# Editing a minibinder against a VapC family toxin

The binder covered a mostly helical surface of a VapC family toxin from a type II toxin-antitoxin system of Pseudomonadota. This surface combined aromatic and aliphatic side chains with several charged ones. All structures and binding outcomes described here were computed, and none was measured in an experiment.

Target sequence: MKLLLDTHLLLWAAESFDRLPSDAKTLMGAPENELYFSVASLWEIAIKCSLGRDDFRVDARVLRRSLLDNGYSELPILSEHAVAIDVLPPIHKDPFDRLLVAQATVEGITLLTVDARVAEYPGPVRRV

Starting binder sequence: QKKKKSDNDLLFDAIEALQSPEVIKKARKMLEEFLEENDIEFDEDFDDEEIDIYAIFFFMLYKIAKNDNPDAWDEVKRAFVRMLRDLQ

The predicted pose of the binder on its target:
Amino acid sequence: MKLLLDTHLLLWAAESFDRLPSDAKTLMGAPENELYFSVASLWEIAIKCSLGRDDFRVDARVLRRSLLDNGYSELPILSEHAVAIDVLPPIHKDPFDRLLVAQATVEGITLLTVDARVAEYPGPVRRV
Amino acid sequence: QKKKKSDNDLLFDAIEALQSPEVIKKARKMLEEFLEENDIEFDEDFDDEEIDIYAIFFFMLYKIAKNDNPDAWDEVKRAFVRMLRDLQ
């Protein structure tokens, strides 16, 4: 099963593994699952870190290298993903979460999230 | 040897450049002109940081579309307009 981790799951996997929900740990640890991260999450981290957000104090380049070294697959952003944002309902304002849902939908990958609002989007979204 | 630098790494370096106050101001101007052309205004609930994030996001979508396919930018713009109108 292909799993795209949302930005907070990626941050916790890198720095605060004990903060990962037990369901997330089980899914991430299963050998049949392929773990993905999106370039959109790297953007979100870099931008929000520069704006002073404490939750995003991680070097996105270091995170990217660590994820690749640990067997994660990188999901690039294509114009098709950007176009797919327009089919999503207006549940909340975060453009990065909307892009992640759009990518998961286009690529047929399951987005894992701890955020109840993100899990309300139609598409392959699984709350953990 | 530096064959490790990918298109994603180069795009990431461009993101760092967009974090300067001067570039953020240009991105906001680009977004504001686009919104005016399409008769869109942000909801009063958006603060300056949220608008900055949207301006940078819009600018990066432009970069992706131009790198991917010259004709894709029109489609991306239309999708962005619909998203913003729905958020109102």
């Amino acid at each position: 099963m292909k799993l795209l981790l949302d930005t907070h799951l990626l941050l916790w996997a890198a720095e605060s593994f004990d903060r990962l929900p037990s369901d997330a740990k089980t899914l991430m640890g299963a050998p049949e699952n392929e773990l993905y991260f999106s370039v959109a999450s790297l953007w979100e981290i870099a931008i929000k870190c520069s704006l002073g957000r404490d939750d995003f104090r991680v070097d996105a380049r270091v995170l990217r290298r660590s994820l690749l070294d640990n067997g994660y697959s990188e999901l690039p952003i294509l114009s098709e993903h950007a176009v797919a944002i327009d089919v999503l309902p207006p549940i909340h304002k975060d453009p990065f979460d909307r892009l992640l849902v759009a990518q998961a939908t286009v690529e047929g990958i399951t987005l894992l999230t701890v955020d109840a609002r993100v899990a309300e989007y139609p598409g392959p979204v699984r709350r953990v | 040897q530096k064959k490790k630098k990918s298109d994603n790494d180069l795009l990431f370096d461009a993101i760092e450049a967009l974090q300067s106050p001067e570039v953020i101001k240009k991105a906001r101007k680009m977004l504001e002109e686009f919104l005016e052309e399409n008769d869109i205004e942000f909801d009063e609930d958006f603060d300056d940081e949220e608008i900055d994030i949207y301006a940078i996001f819009f600018f990066m979508l432009y970069k992706i579309a131009k790198n991917d396919n010259p004709d894709a930018w029109d489609e991306v713009k239309r999708a962005f307009v619909r998203m913003l109108r729905d958020l109102q």

Each design was made from, and compared with, the baseline: the best binder so far, initially this 88-residue sequence.

## Design 1: F57L+L87P

F57L+L87P gave a far poorer predicted binder. In binder helix 3, Phe57 had nestled among target Ile85, Pro95, Phe96 and Leu99, whereas leucine reached Trp43 and Pro95. In helix 4, Leu87 had lain against target Pro90 and Lys93, but proline only grazed Lys93. An underfilled hydrophobic site, proline's poor fit to helices, or both could have been responsible.

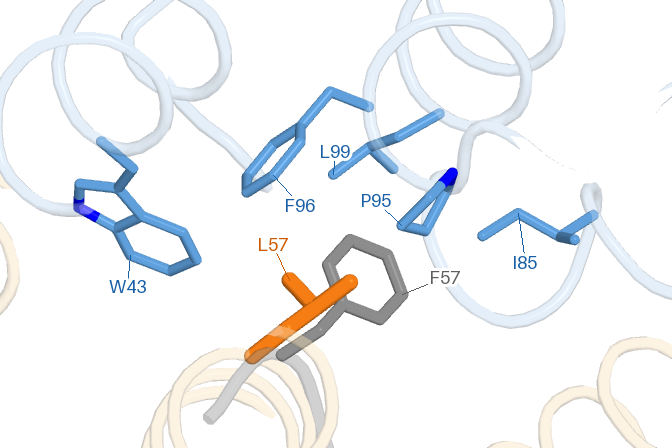
F57L, with the old side chain gray, the new one orange, and target Trp43, Ile85, Pro95, Phe96 and Leu99 blue. These views use one predicted model apiece and draw its polar contacts as dashes; the discussion ignores those that don't recur across predictions.

## Design 2: K4R

K4R left predicted affinity essentially unchanged. Neither lysine nor arginine at this binder loop position made lasting contact with the target.

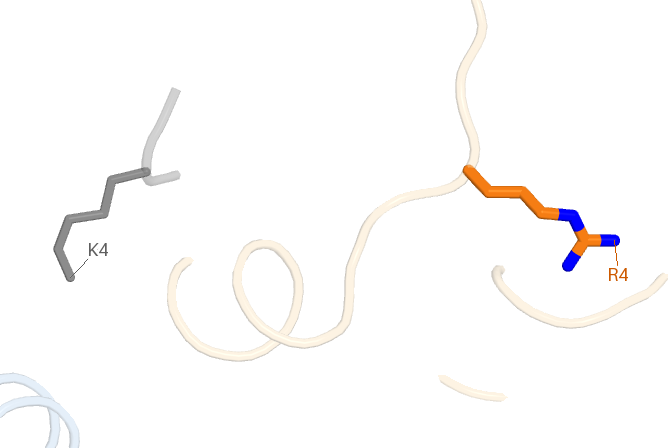
K4R, with the old binder overlaid on the new pose and no target residue near enough to draw.

## Design 3: M60A

M60A was predicted to impair binding. Methionine and alanine both contacted target Trp43 from binder helix 3, so no lost partner explained the result. Alanine may simply have buried less hydrophobic surface.

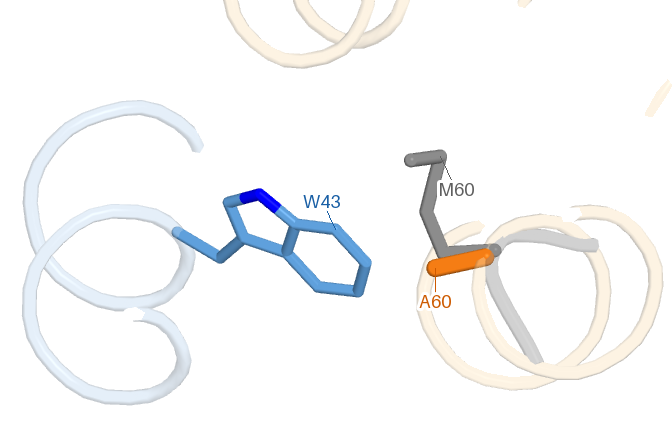
M60A beside target Trp43.

## Design 4: F57A+I64K

With F57A+I64K, predicted affinity fell sharply. Binder Ala57 only brushed target Ile47 and Phe96. Further along helix 3, Lys64 retained isoleucine's contacts with target Trp43 and Ile77 and hydrogen-bonded to the Ile77 backbone, but lost Leu78. Binder Asp68 also let go of target Ser79. Both designs lacking Phe57 fared very poorly, suggesting that its ring mattered, although neither isolated it.

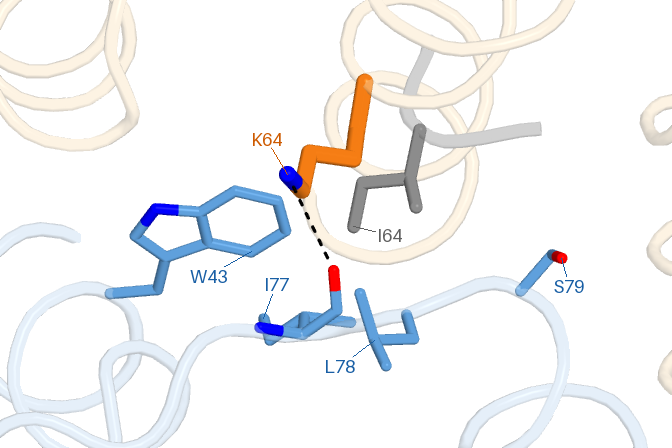
I64K with target Trp43, Ile77, Leu78 and Ser79.

## Design 5: D13E

The predicted effect of D13E was neutral. Asp13, in binder helix 1, had formed a salt bridge with target Arg61, while the longer glutamate found no stable partner. That bridge therefore appeared dispensable.

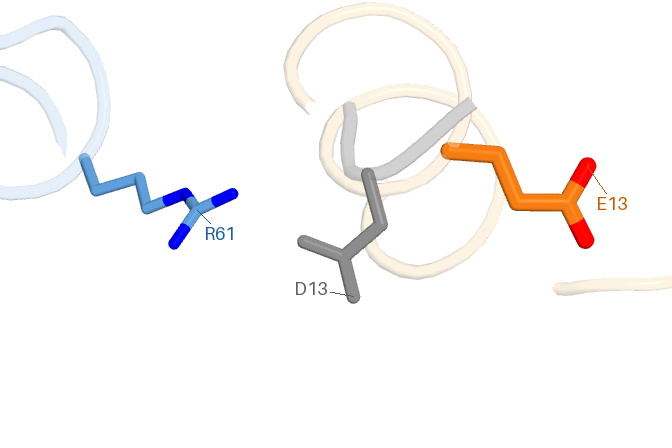
D13E beside target Arg61.

## Design 6: F12W

F12W was about as likely to bind as the baseline, by the model. In binder helix 1, Phe12 had rested against target Leu42, Ala60 and Arg61. The bulkier tryptophan gave up Leu42 at no evident cost.

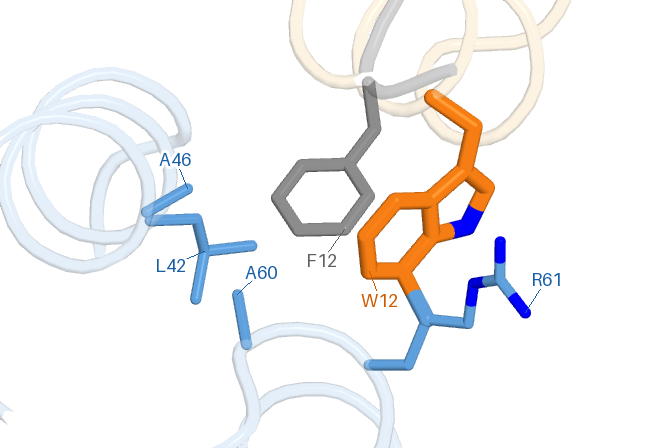
F12W with target Leu42, Ala46, Ala60 and Arg61.

## Design 7: L11K+D13N

L11K+D13N made no appreciable difference to predicted binding. In binder helix 1, Leu11 had only skimmed target Trp43, whereas lysine hydrogen-bonded to the target's Ile77 backbone. Binder Asn13 replaced the salt bridge to target Arg61 with a hydrogen bond. Target Trp43 gained binder Leu18 as a partner but lost Ile64. The starting sequence remained the baseline.

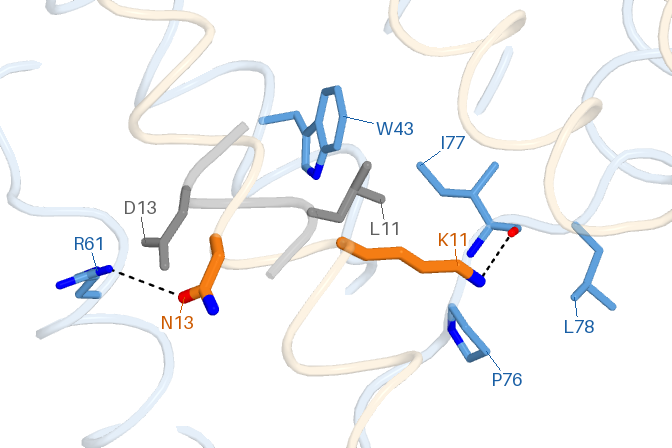
L11K+D13N with target Trp43, Arg61, Pro76, Ile77 and Leu78.

## Design 8: L11Q

L11Q produced a better predicted binder. Where leucine had hardly engaged, binder Gln11 settled against target Trp43, Pro76 and Ile77. It hydrogen-bonded to the Ile77 backbone and, through its own backbone, to Trp43. Binder Ile15 also gained target Leu42 and Ala46.

Lysine had reached the Ile77 backbone too, albeit alongside D13N, so that bond alone seemed insufficient. Glutamine's advantage plausibly lay in combining hydrogen bonds with close packing, without bringing a charge to a hydrophobic patch. L11Q was carried forward.

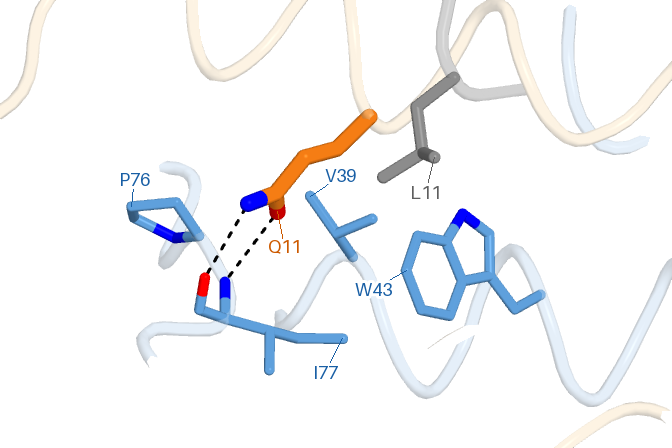
L11Q with target Val39, Trp43, Pro76 and Ile77.

## Design 9: K4R+I56L

Predicted affinity rose with K4R+I56L. Binder Arg4 still had no lasting partner. In helix 3, Leu56 kept isoleucine's contact with target Ile47 and added Leu51. Binder Ala14 and Leu18 gained target Trp43, while the losses included binder Glu16's salt bridge to target Arg61.

Because K4R alone had been neutral earlier, I56L was the likelier cause, perhaps because leucine's branching better matched this aliphatic patch. Both edits joined L11Q in the baseline.

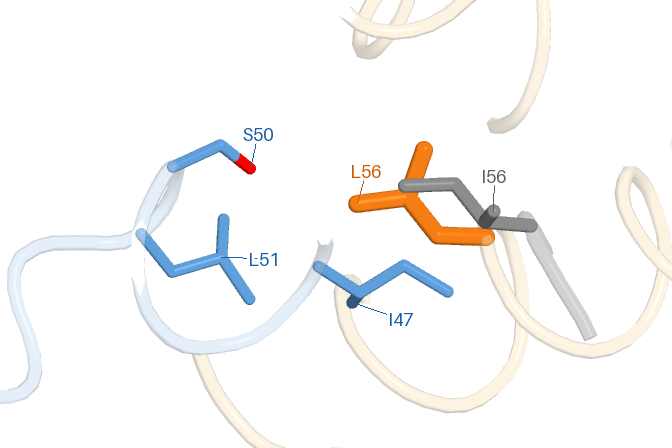
I56L with target Ile47, Ser50 and Leu51.

## Design 10: F46R+E50R

F46R+E50R made the design less likely to bind, by the model. Target Lys93 had lain against binder loop residue Phe46 and formed a salt bridge with Glu50 of helix 3. Both arginines instead put positive charge near this lysine, which also lost its hydrogen bond to the binder's Asp45 backbone. Repulsion was a reasonable explanation, though each edit's share was unknown.

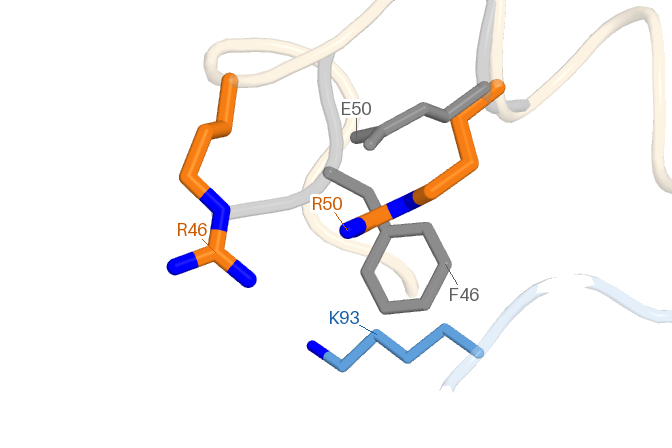
F46R+E50R near target Lys93, with the old binder overlaid on the new pose.

## Design 11: I53L

Predicted affinity held steady with I53L. In binder helix 3, leucine preserved the contacts with target Pro95 and Phe96 and added Lys48 and Leu51. Touching more residues did not by itself improve the design.

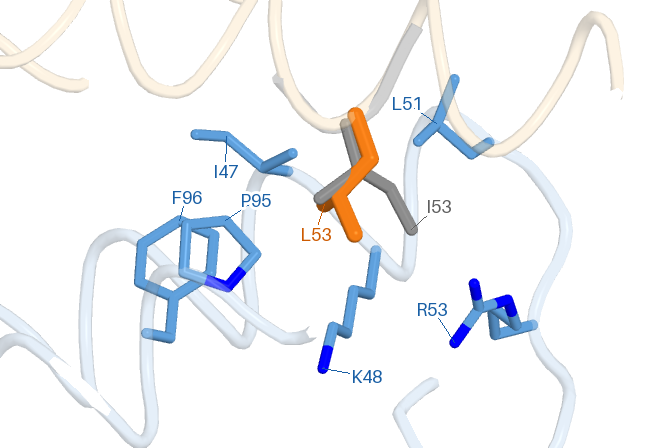
I53L with target Lys48, Leu51, Pro95, Phe96 and their neighbors.

## Design 12: M60A

On the updated baseline, the predicted effect of M60A was negative. Binder Met60 here spanned target Trp43, Ile77 and Phe96, while alanine reached only Trp43. This supported the inference that a long side chain was needed to fill the space between them.

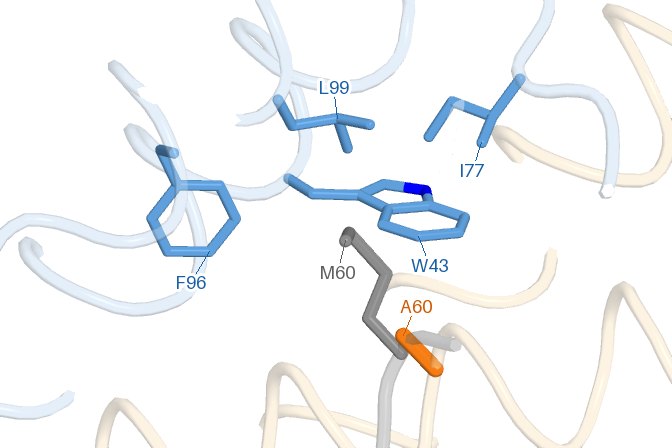
M60A with target Trp43, Ile77, Phe96 and Leu99.

## Design 13: I64V

I64V yielded a comparable predicted binder. Valine at binder position 64 maintained contact with target Ile77 and picked up Trp43, so a smaller branched hydrophobic residue apparently sufficed.

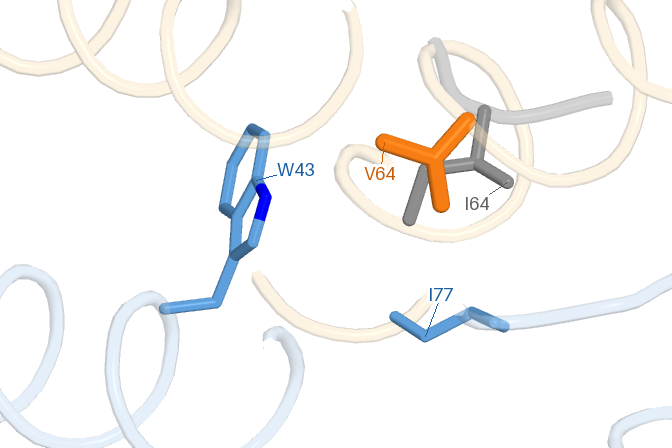
I64V beside target Trp43 and Ile77.

## Design 14: I53L+R82K

I53L+R82K was predicted neither to improve nor to impair binding. Binder Leu53 again added target Lys48 and Leu51. In helix 4, Lys82 stayed against target Asp86 but exchanged arginine's salt bridge for a hydrogen bond to that residue's backbone, seemingly an even trade.

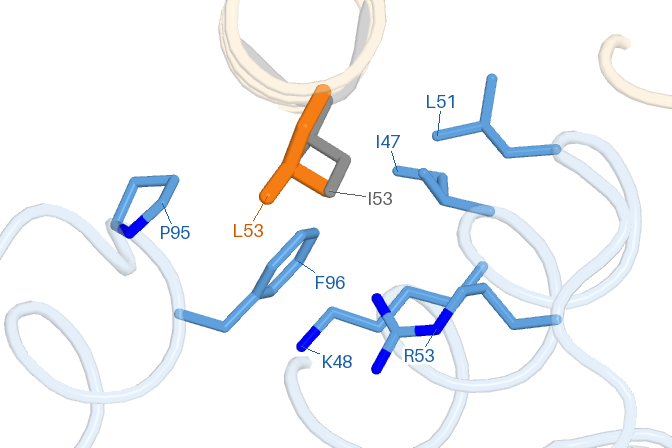
I53L with target Ile47, Lys48, Leu51, Arg53, Pro95 and Phe96.

## Design 15: M60L+A72S

M60L+A72S was a poorer predicted binder. Binder Leu60 kept target Trp43 but lost Ile77 and Phe96. In helix 4, Ser72 hydrogen-bonded to target Ser79, which alanine had only grazed. Binder Ala14 and Leu18 also lost target Trp43. The resemblance to M60A suggested that leucine lacked methionine's flexible reach, although A72S could have contributed.

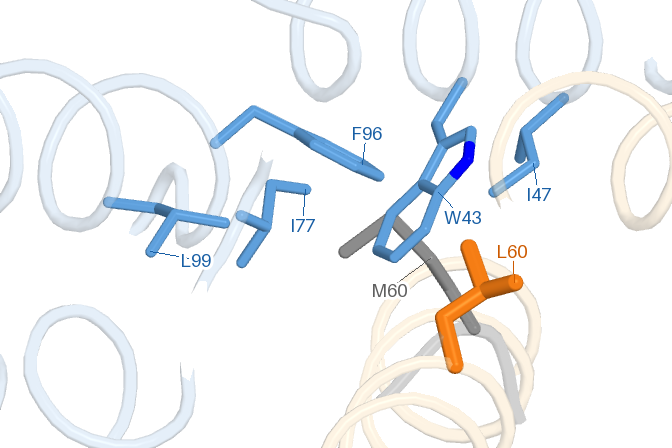
M60L with target Trp43, Ile47, Ile77, Phe96 and Leu99.

## Design 16: F12I

After F12I, predicted affinity stayed about level. Binder Ile12 retained target Leu42, Arg61 and Arg64 and swapped Ala60 for Val39. Together with F12W, this suggested a site tolerant of different hydrophobic shapes.

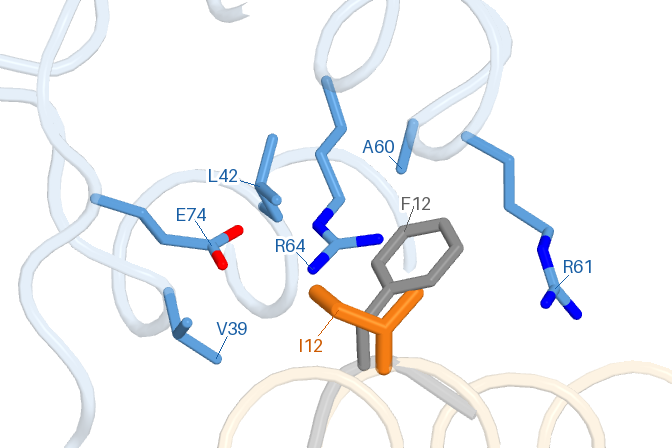
F12I with target Val39, Leu42, Ala60, Arg61, Arg64 and Glu74.

## The best design: K4R+L11Q+I56L

Design 9 was the best overall. It was a far better predicted binder than the starting sequence, and its interface was modelled with confidence.

Final binder sequence: QKKRKSDNDLQFDAIEALQSPEVIKKARKMLEEFLEENDIEFDEDFDDEEIDIYALFFFMLYKIAKNDNPDAWDEVKRAFVRMLRDLQ

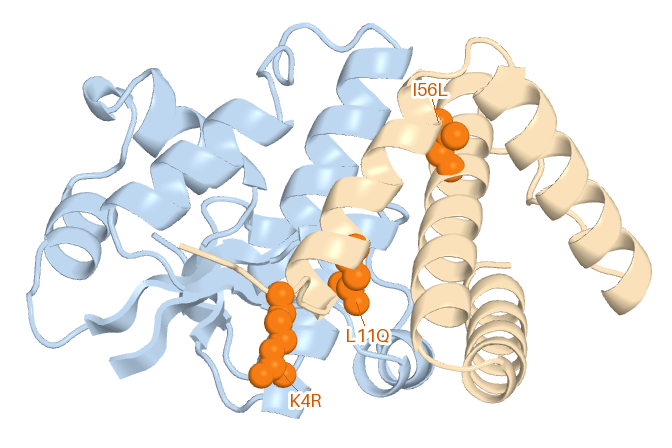
The final complex, with the target pale blue, the binder pale orange, and the side chains changed by K4R+L11Q+I56L as orange spheres.

## What this target wanted from a binder

The predictions favored a hydrophobic core on binder helix 3: leucine at 56 against target Ile47 and Leu51, phenylalanine at 57 among Ile85, Pro95, Phe96 and Leu99, and methionine at 60 spanning Trp43, Ile77 and Phe96. On helix 1, they favored glutamine at 11, which could both pack and hydrogen-bond around target Trp43 and Ile77. Binder Phe46 and the acidic Glu50 suited target Lys93.

Binder positions 12, 53 and 64 accepted the other hydrophobic residues tried, and 4, 13 and 82 tolerated conservative edits. The predictions argued against shortening binder Met60 and, on the evidence of paired edits only, against shrinking Phe57, putting proline at 87 or lysine at 64, and bringing positive charge near target Lys93.